Q: The target is a bacterial DUF1330 domain-containing protein, with this sequence: MPNDSRPKGYWVAHVDVHDMERYKDYINANGPVFAEYDARFLVRGGGREVREGQFRSRTVVIEFKDFETAKACYDSMAYQDAKALRDPVSAGDMQIIEGYGE

The starting minibinder is: EELIIIPDDYKNPENKEVVKELFRLLKKGKVKVIIIKGVLIFIWRSKEGIVVLIRGKNVKEFYEKNRDEILKAVRKALQ

Predicted complex (target, then binder):
Amino acid sequence: MPNDSRPKGYWVAHVDVHDMERYKDYINANGPVFAEYDARFLVRGGGREVREGQFRSRTVVIEFKDFETAKACYDSMAYQDAKALRDPVSAGDMQIIEGYGE
Amino acid sequence: EELIIIPDDYKNPENKEVVKELFRLLKKGKVKVIIIKGVLIFIWRSKEGIVVLIRGKNVKEFYEKNRDEILKAVRKALQ
């Protein structure tokens, strides 16, 4: 049973996709980047019910081994290249947060 | 038209200006993008010729090993 004393890191995003065909370029570009950082999708645009507030229609949650790794992935030039493909065809809010470790 | 092949492994300070131009043109939808084996290849027309900017790890080796596939894909993207 590995003892990982560091909390995980997470990307939490809510996104509206305006052109899915162009957004697929971003998806294809981000795959190798996420693999390099050992990222794991926990939520990838699955079904949802909004109970309070307002959220863009697609939710994504990605898990990384720690907060520093989640930030490093975002700041990498490879991810920023991929992001430039989605920026003109989507609108979203995204944050990088530290998990609640016990 | 002349093809201007620029391999960039993220450690090329001489490419800072062309990378700035890439992001400017991406915002305007003036860059064609192809992906080969996980490597992004950005293509646009400039006054000097057709820029083919290849960004990634070990991209010079990647280009050497995949030259024919890359150039064929570039020509197709320009049609």

A: All the structures and changes in binding discussed here are computed predictions, not measurements.

Q: What happens with Y to V at binder position 10, in a loop, together with V to M at position 33, in the second strand?

A: This variant comes out far behind in the prediction. In the parent, Y10 lies against the target's M77 and A78 and hydrogen-bonds to its D81, while V33 touches target L85. Valine cannot make that hydrogen bond, and methionine needs more room. The variant has no reliable placement, and either substitution could be responsible.

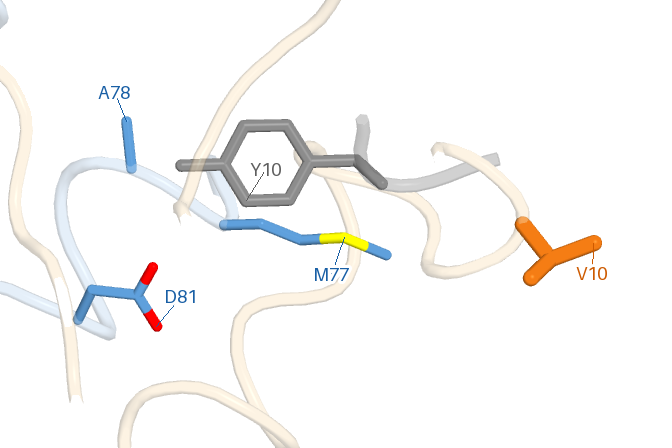
Y to V at position 10, overlaid on the parent's pose near M77, A78 and D81, with the old side chain gray, the new one orange and target residues blue. These views use one predicted model apiece and draw its polar contacts as dashes; the description keeps to bonds found in a majority of the models.

Q: And Y to S at position 10 alone?

A: It falls far behind, with no dependable binding arrangement. Serine keeps a hydroxyl but is probably too short to cover the target's M77 and A78 and reach D81.

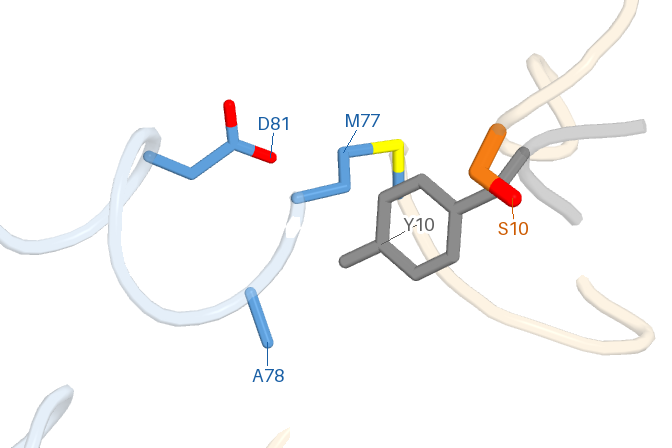
Y to S at position 10, with target M77, A78 and D81.

Q: What about L to I at position 40, in the third strand, with R to Y at position 55, in the fourth?

A: The prediction puts the pair far behind. The parent's L40 touches target A29 and D81, and its R55 forms a salt bridge with D81. Tyrosine removes the positive charge and isoleucine moves a branch toward the backbone. Either might explain why the variant finds no convincing position.

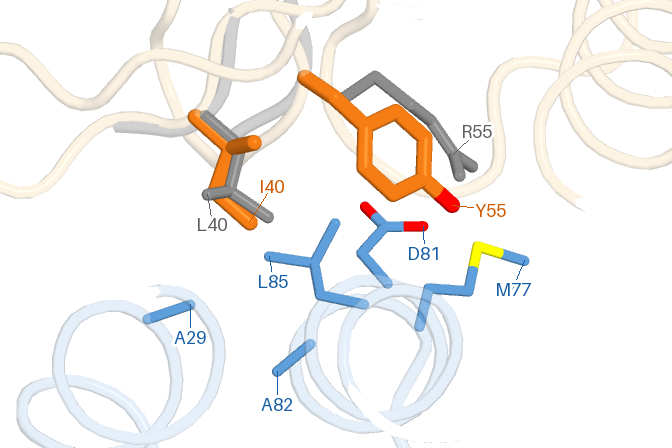
L to I at position 40 and R to Y at position 55, overlaid on the parent's pose near target A29, D81 and L85.

Q: How does F to M at position 23, in the first helix, fare?

A: It comes out ahead and becomes the parent. Both side chains rest against target A84, and the binder's F42 loses its contact with target D81. Flexible methionine may fit the small alanine better than a rigid ring does, though the contacts alone don't explain the gain.

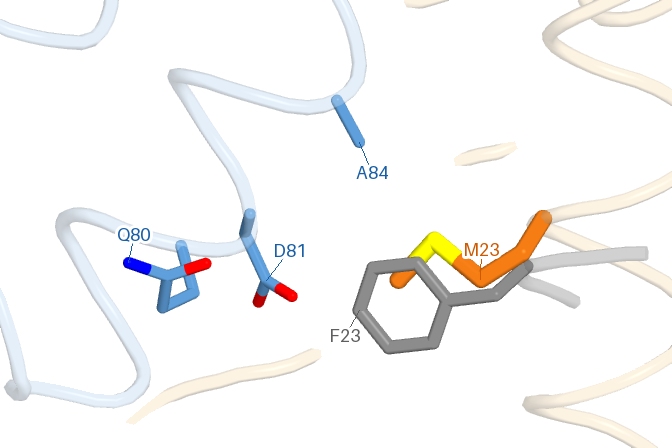
F to M at position 23, with target Q80, D81 and A84.

Q: What of I to V at position 35, in the second strand, with L to I at position 40?

A: That variant lands behind. V35 still meets target N28 and A29, while I40 keeps A29 but loses D81. The shorter or differently branched side chains may fit less closely, but their effects can't be separated.

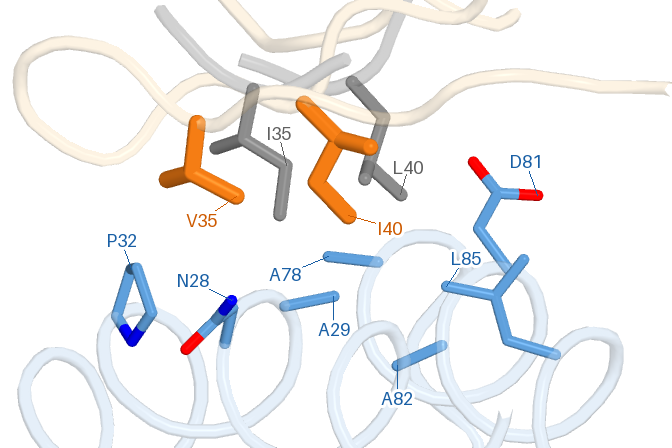
I to V at position 35 and L to I at position 40, with target N28, A29 and D81.

Q: And V to Y at position 33?

A: It comes out behind the parent. Tyrosine keeps valine's contact with target L85 and adds contact and a hydrogen bond with D25, while binder F42 regains target D81. These additions don't account for the decline; the ring may be too bulky here.

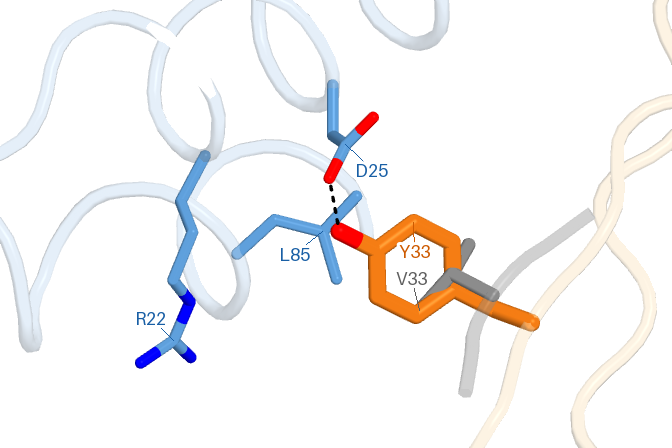
V to Y at position 33, with target R22, D25 and L85.

Q: What about L to Y at position 26, in the first helix, with L to V at position 40?

A: Together they finish far behind, and their placement is uncertain. The parent's L26 sits against target A84 and L85, a nonpolar patch that tyrosine could crowd. Valine also shortens the side chain facing target A29 and D81, so the cause remains open.

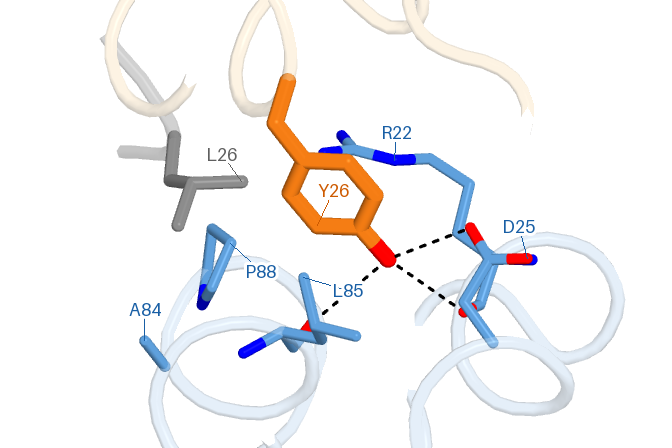
L to Y at position 26, with target R22, A84, L85 and P88.

Q: And L to I at position 26, with K to Y at loop position 57?

A: The pair comes out ahead in the prediction, and both substitutions join M23 in the new parent. I26 keeps target A84 and L85 and gains a backbone hydrogen bond to R22. Its side chain cannot form such a bond, so a subtle repositioning seems likely. Y57 gives up lysine's salt bridge and only grazes target E36, and binder L40 loses target D81. Neither substitution can take sole credit.

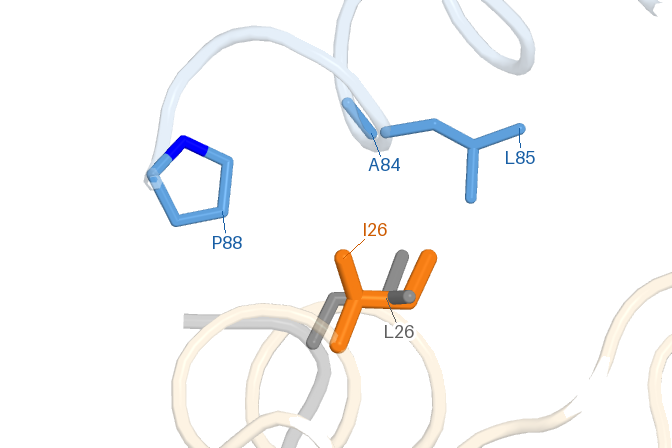
L to I at position 26, with target A84, L85 and P88.

Q: What does L to V at position 40 do alone?

A: It comes out about level, so the parent keeps leucine. Valine still reaches target A29, although binder P13 loses target M77. The smaller nonpolar side chain appears sufficient in this parent, which casts suspicion on Y26 in the earlier pairing.

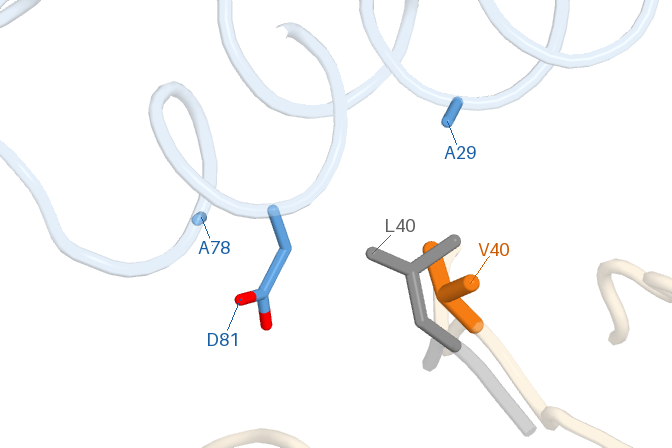
L to V at position 40, with target A29, A78 and D81.

Q: How about Y to M at position 10, with G to E at loop position 29?

A: This lands far behind, without a trustworthy placement. Methionine lacks the hydroxyl that bonds to target D81. Glutamate adds bulk and charge where the binder's glycine only brushes target R22, and may restrict the loop. Both could contribute.

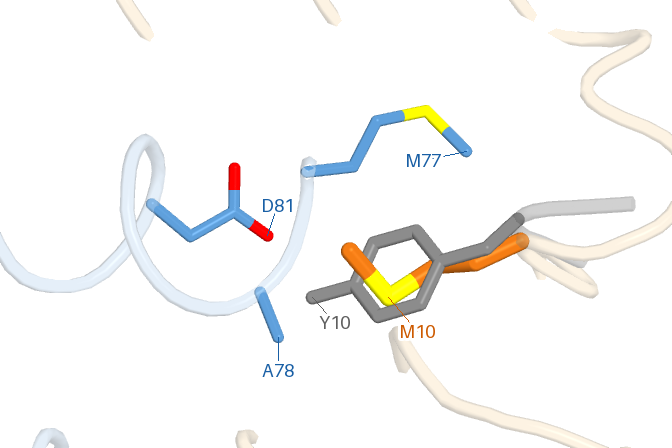
Y to M at position 10, with target M77, A78 and D81.

Q: And V to F at position 33?

A: Phenylalanine comes out far behind. In this parent, valine touches target D25 and L85; the ring keeps L85 but trades D25 for A29. With tyrosine also trailing, the position seems to suit a compact side chain.

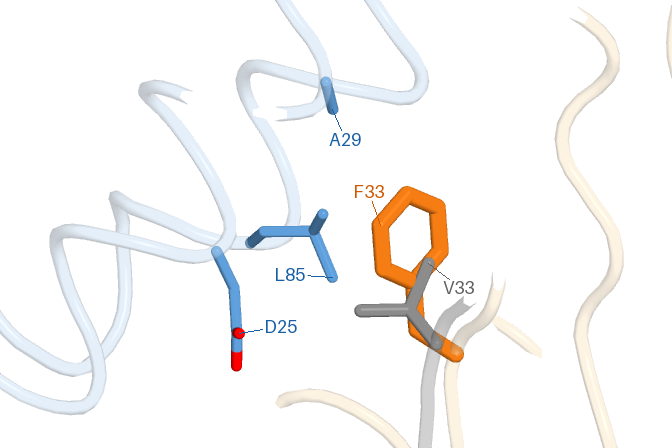
V to F at position 33, with target D25, A29 and L85.

Q: What about Y to N at position 10, with G to E at loop position 38?

A: The prediction places them far behind. N10 only skims target M77, losing A78 and the hydrogen bond to D81. E38 makes fuller contact with target P32 than glycine does. The lost tyrosine contacts are a plausible cause, though the glutamate could also hurt.

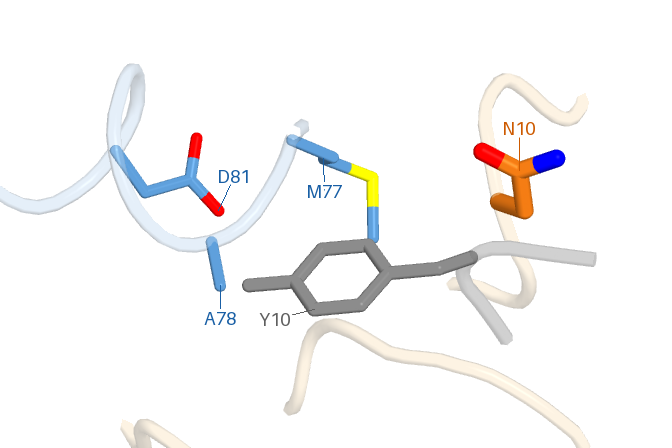
Y to N at position 10, with target M77, A78 and D81.

Q: And P to A at loop position 13?

A: The result is about even, and proline stays. Its contact with target M77 dwindles to a light touch with alanine, suggesting that this contact contributes little.

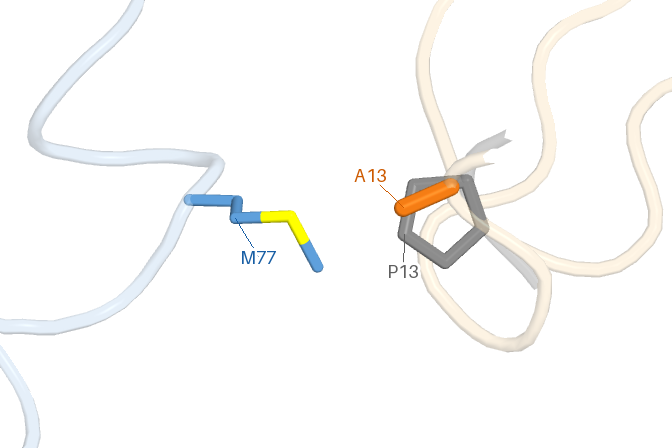
P to A at position 13, with target M77.

Q: What of Y to R at position 10, with K to R at position 27, in the first helix?

A: That variant comes out far behind and cannot be placed reliably. Arginine at 10 could in principle pair with target D81, but it lacks tyrosine's ring for covering M77 and A78. Position 27 keeps its charge and is only marginally near target P88 in the parent, so position 10 is the likelier cause.

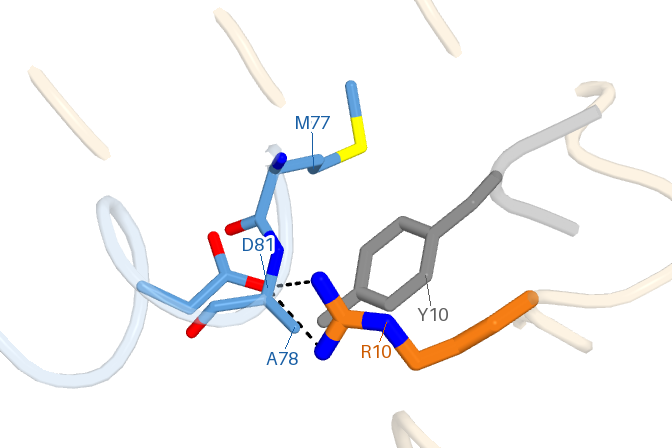
Y to R at position 10, with target M77, A78 and D81.

Q: How does Y to M at position 10 fare alone?

A: It falls far behind. Methionine still lies against target M77 and A78 but loses both the contact and the hydrogen bond with D81. Nonpolar contact alone appears insufficient.

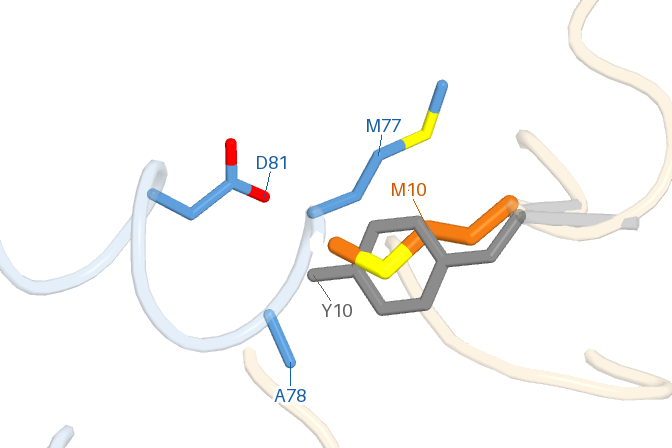
Y to M at position 10 as a single substitution, with target M77, A78 and D81.

Q: And Y to H at position 10?

A: Histidine ends up far behind too. It keeps target M77, A78 and the hydrogen bond to D81, and binder L40 and R55 gain close contact with D81. The contacts don't explain the drop. Tyrosine's particular size and reach may matter beyond simply having a ring and a hydrogen bond.

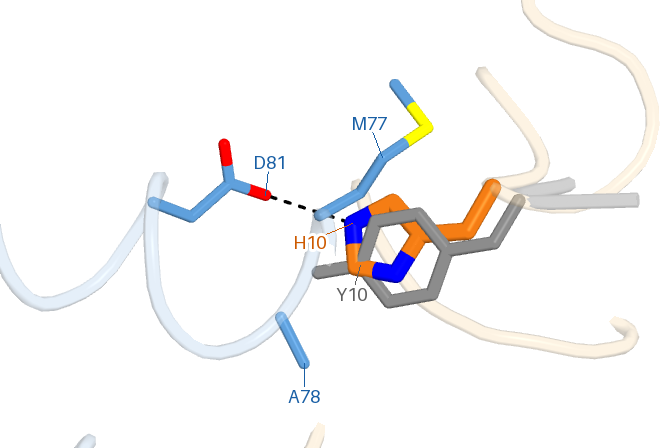
Y to H at position 10, with target M77, A78 and D81.

Q: What about P to L at position 13, with R to E at position 55?

A: They come out far behind, with no settled position on the target. Glutamate replaces the salt bridge partner of target D81 with a like charge, which should repel it. Leucine also changes the loop beside target M77, so charge may not be the only cause.

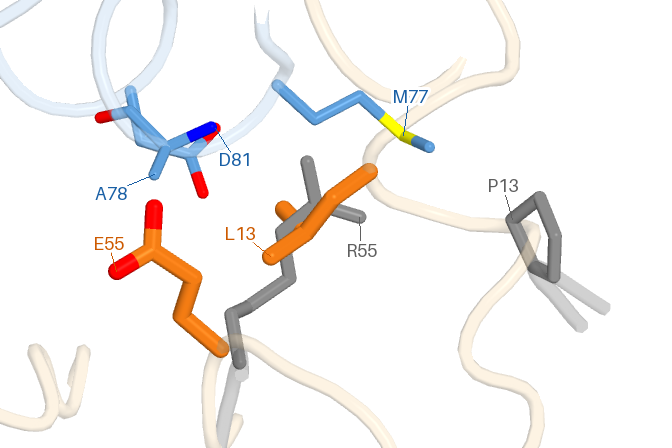
P to L at position 13 and R to E at position 55, overlaid on the parent's pose near target M77, A78 and D81.

Q: And R to W at position 55?

A: By itself this puts the variant far behind, again without a credible placement. Tryptophan is bulky and uncharged, so it cannot form the salt bridge to target D81. All three replacements here remove the positive charge, which suggests that it matters.

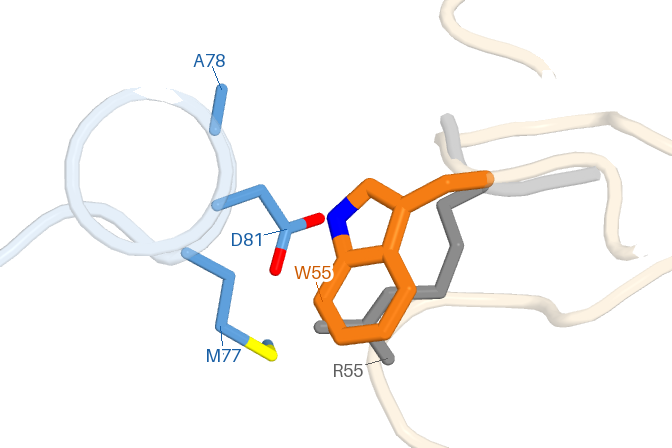
R to W at position 55, with target M77, A78 and D81.

Q: What about P to S at position 13, with I to L at position 26?

A: The variant comes out behind. S13 keeps target M77, but L26 loses the backbone hydrogen bond to R22 and makes only faint contact with A84 and L85. Binder I35 gains target D25, and binder L40 and R55 gain close contact with D81. Since alanine is tolerated at 13, position 26 is the likelier cause, though it isn't isolated.

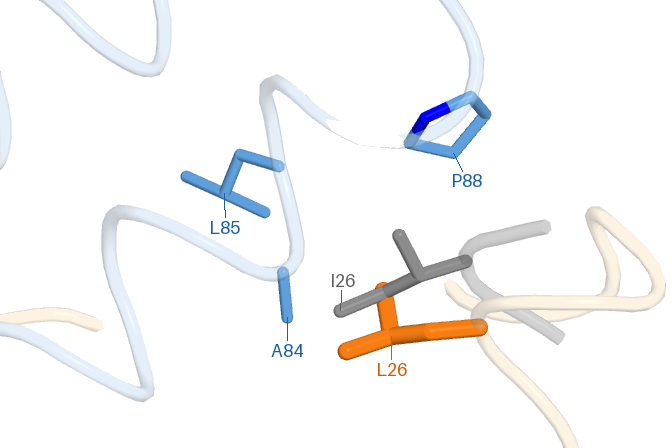
I to L at position 26, with target A84, L85 and P88.

Q: Which design is best overall?

A: The one carrying M23, I26 and Y57. It comes out far ahead of the start, with a confidently predicted interface: EELIIIPDDYKNPENKEVVKELMRLIKKGKVKVIIIKGVLIFIWRSKEGIVVLIRGYNVKEFYEKNRDEILKAVRKALQ

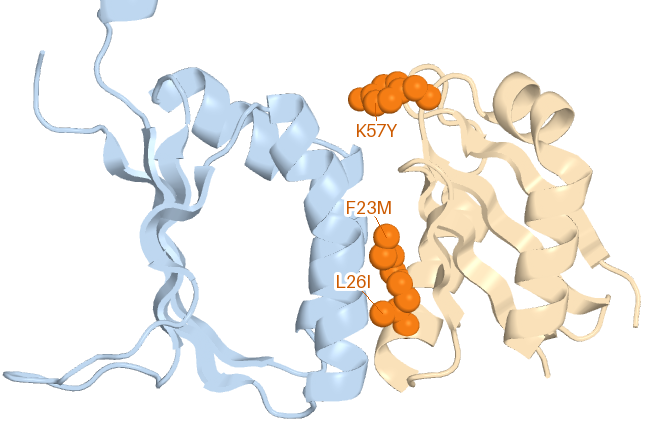
The final complex, with the target pale blue, the binder pale orange and side chains that differ from the start as orange spheres.

Q: What does this target want from a binder?

A: The predictions favor two partners for the target's D81: a hydrogen-bonding tyrosine at binder position 10, which also covers M77 and A78, and an arginine at 55 for the salt bridge. Binder F42 lies against the same aspartate.

Elsewhere on this mostly helical site, they favor nonpolar side chains of modest size: methionine at 23 against target A84, probably isoleucine at 26 against A84 and L85, and valine at 33 against D25 and L85. Isoleucine at 35 meets target N28 and A29, and leucine or valine serves at 40 against A29. Position 13 accepts proline or alanine, and the separate value of Y57 is unknown.

They argue against replacing Y10, even with a residue that keeps its hydrogen bond, against removing the positive charge at 55, and against aromatic rings at 33 and possibly 26.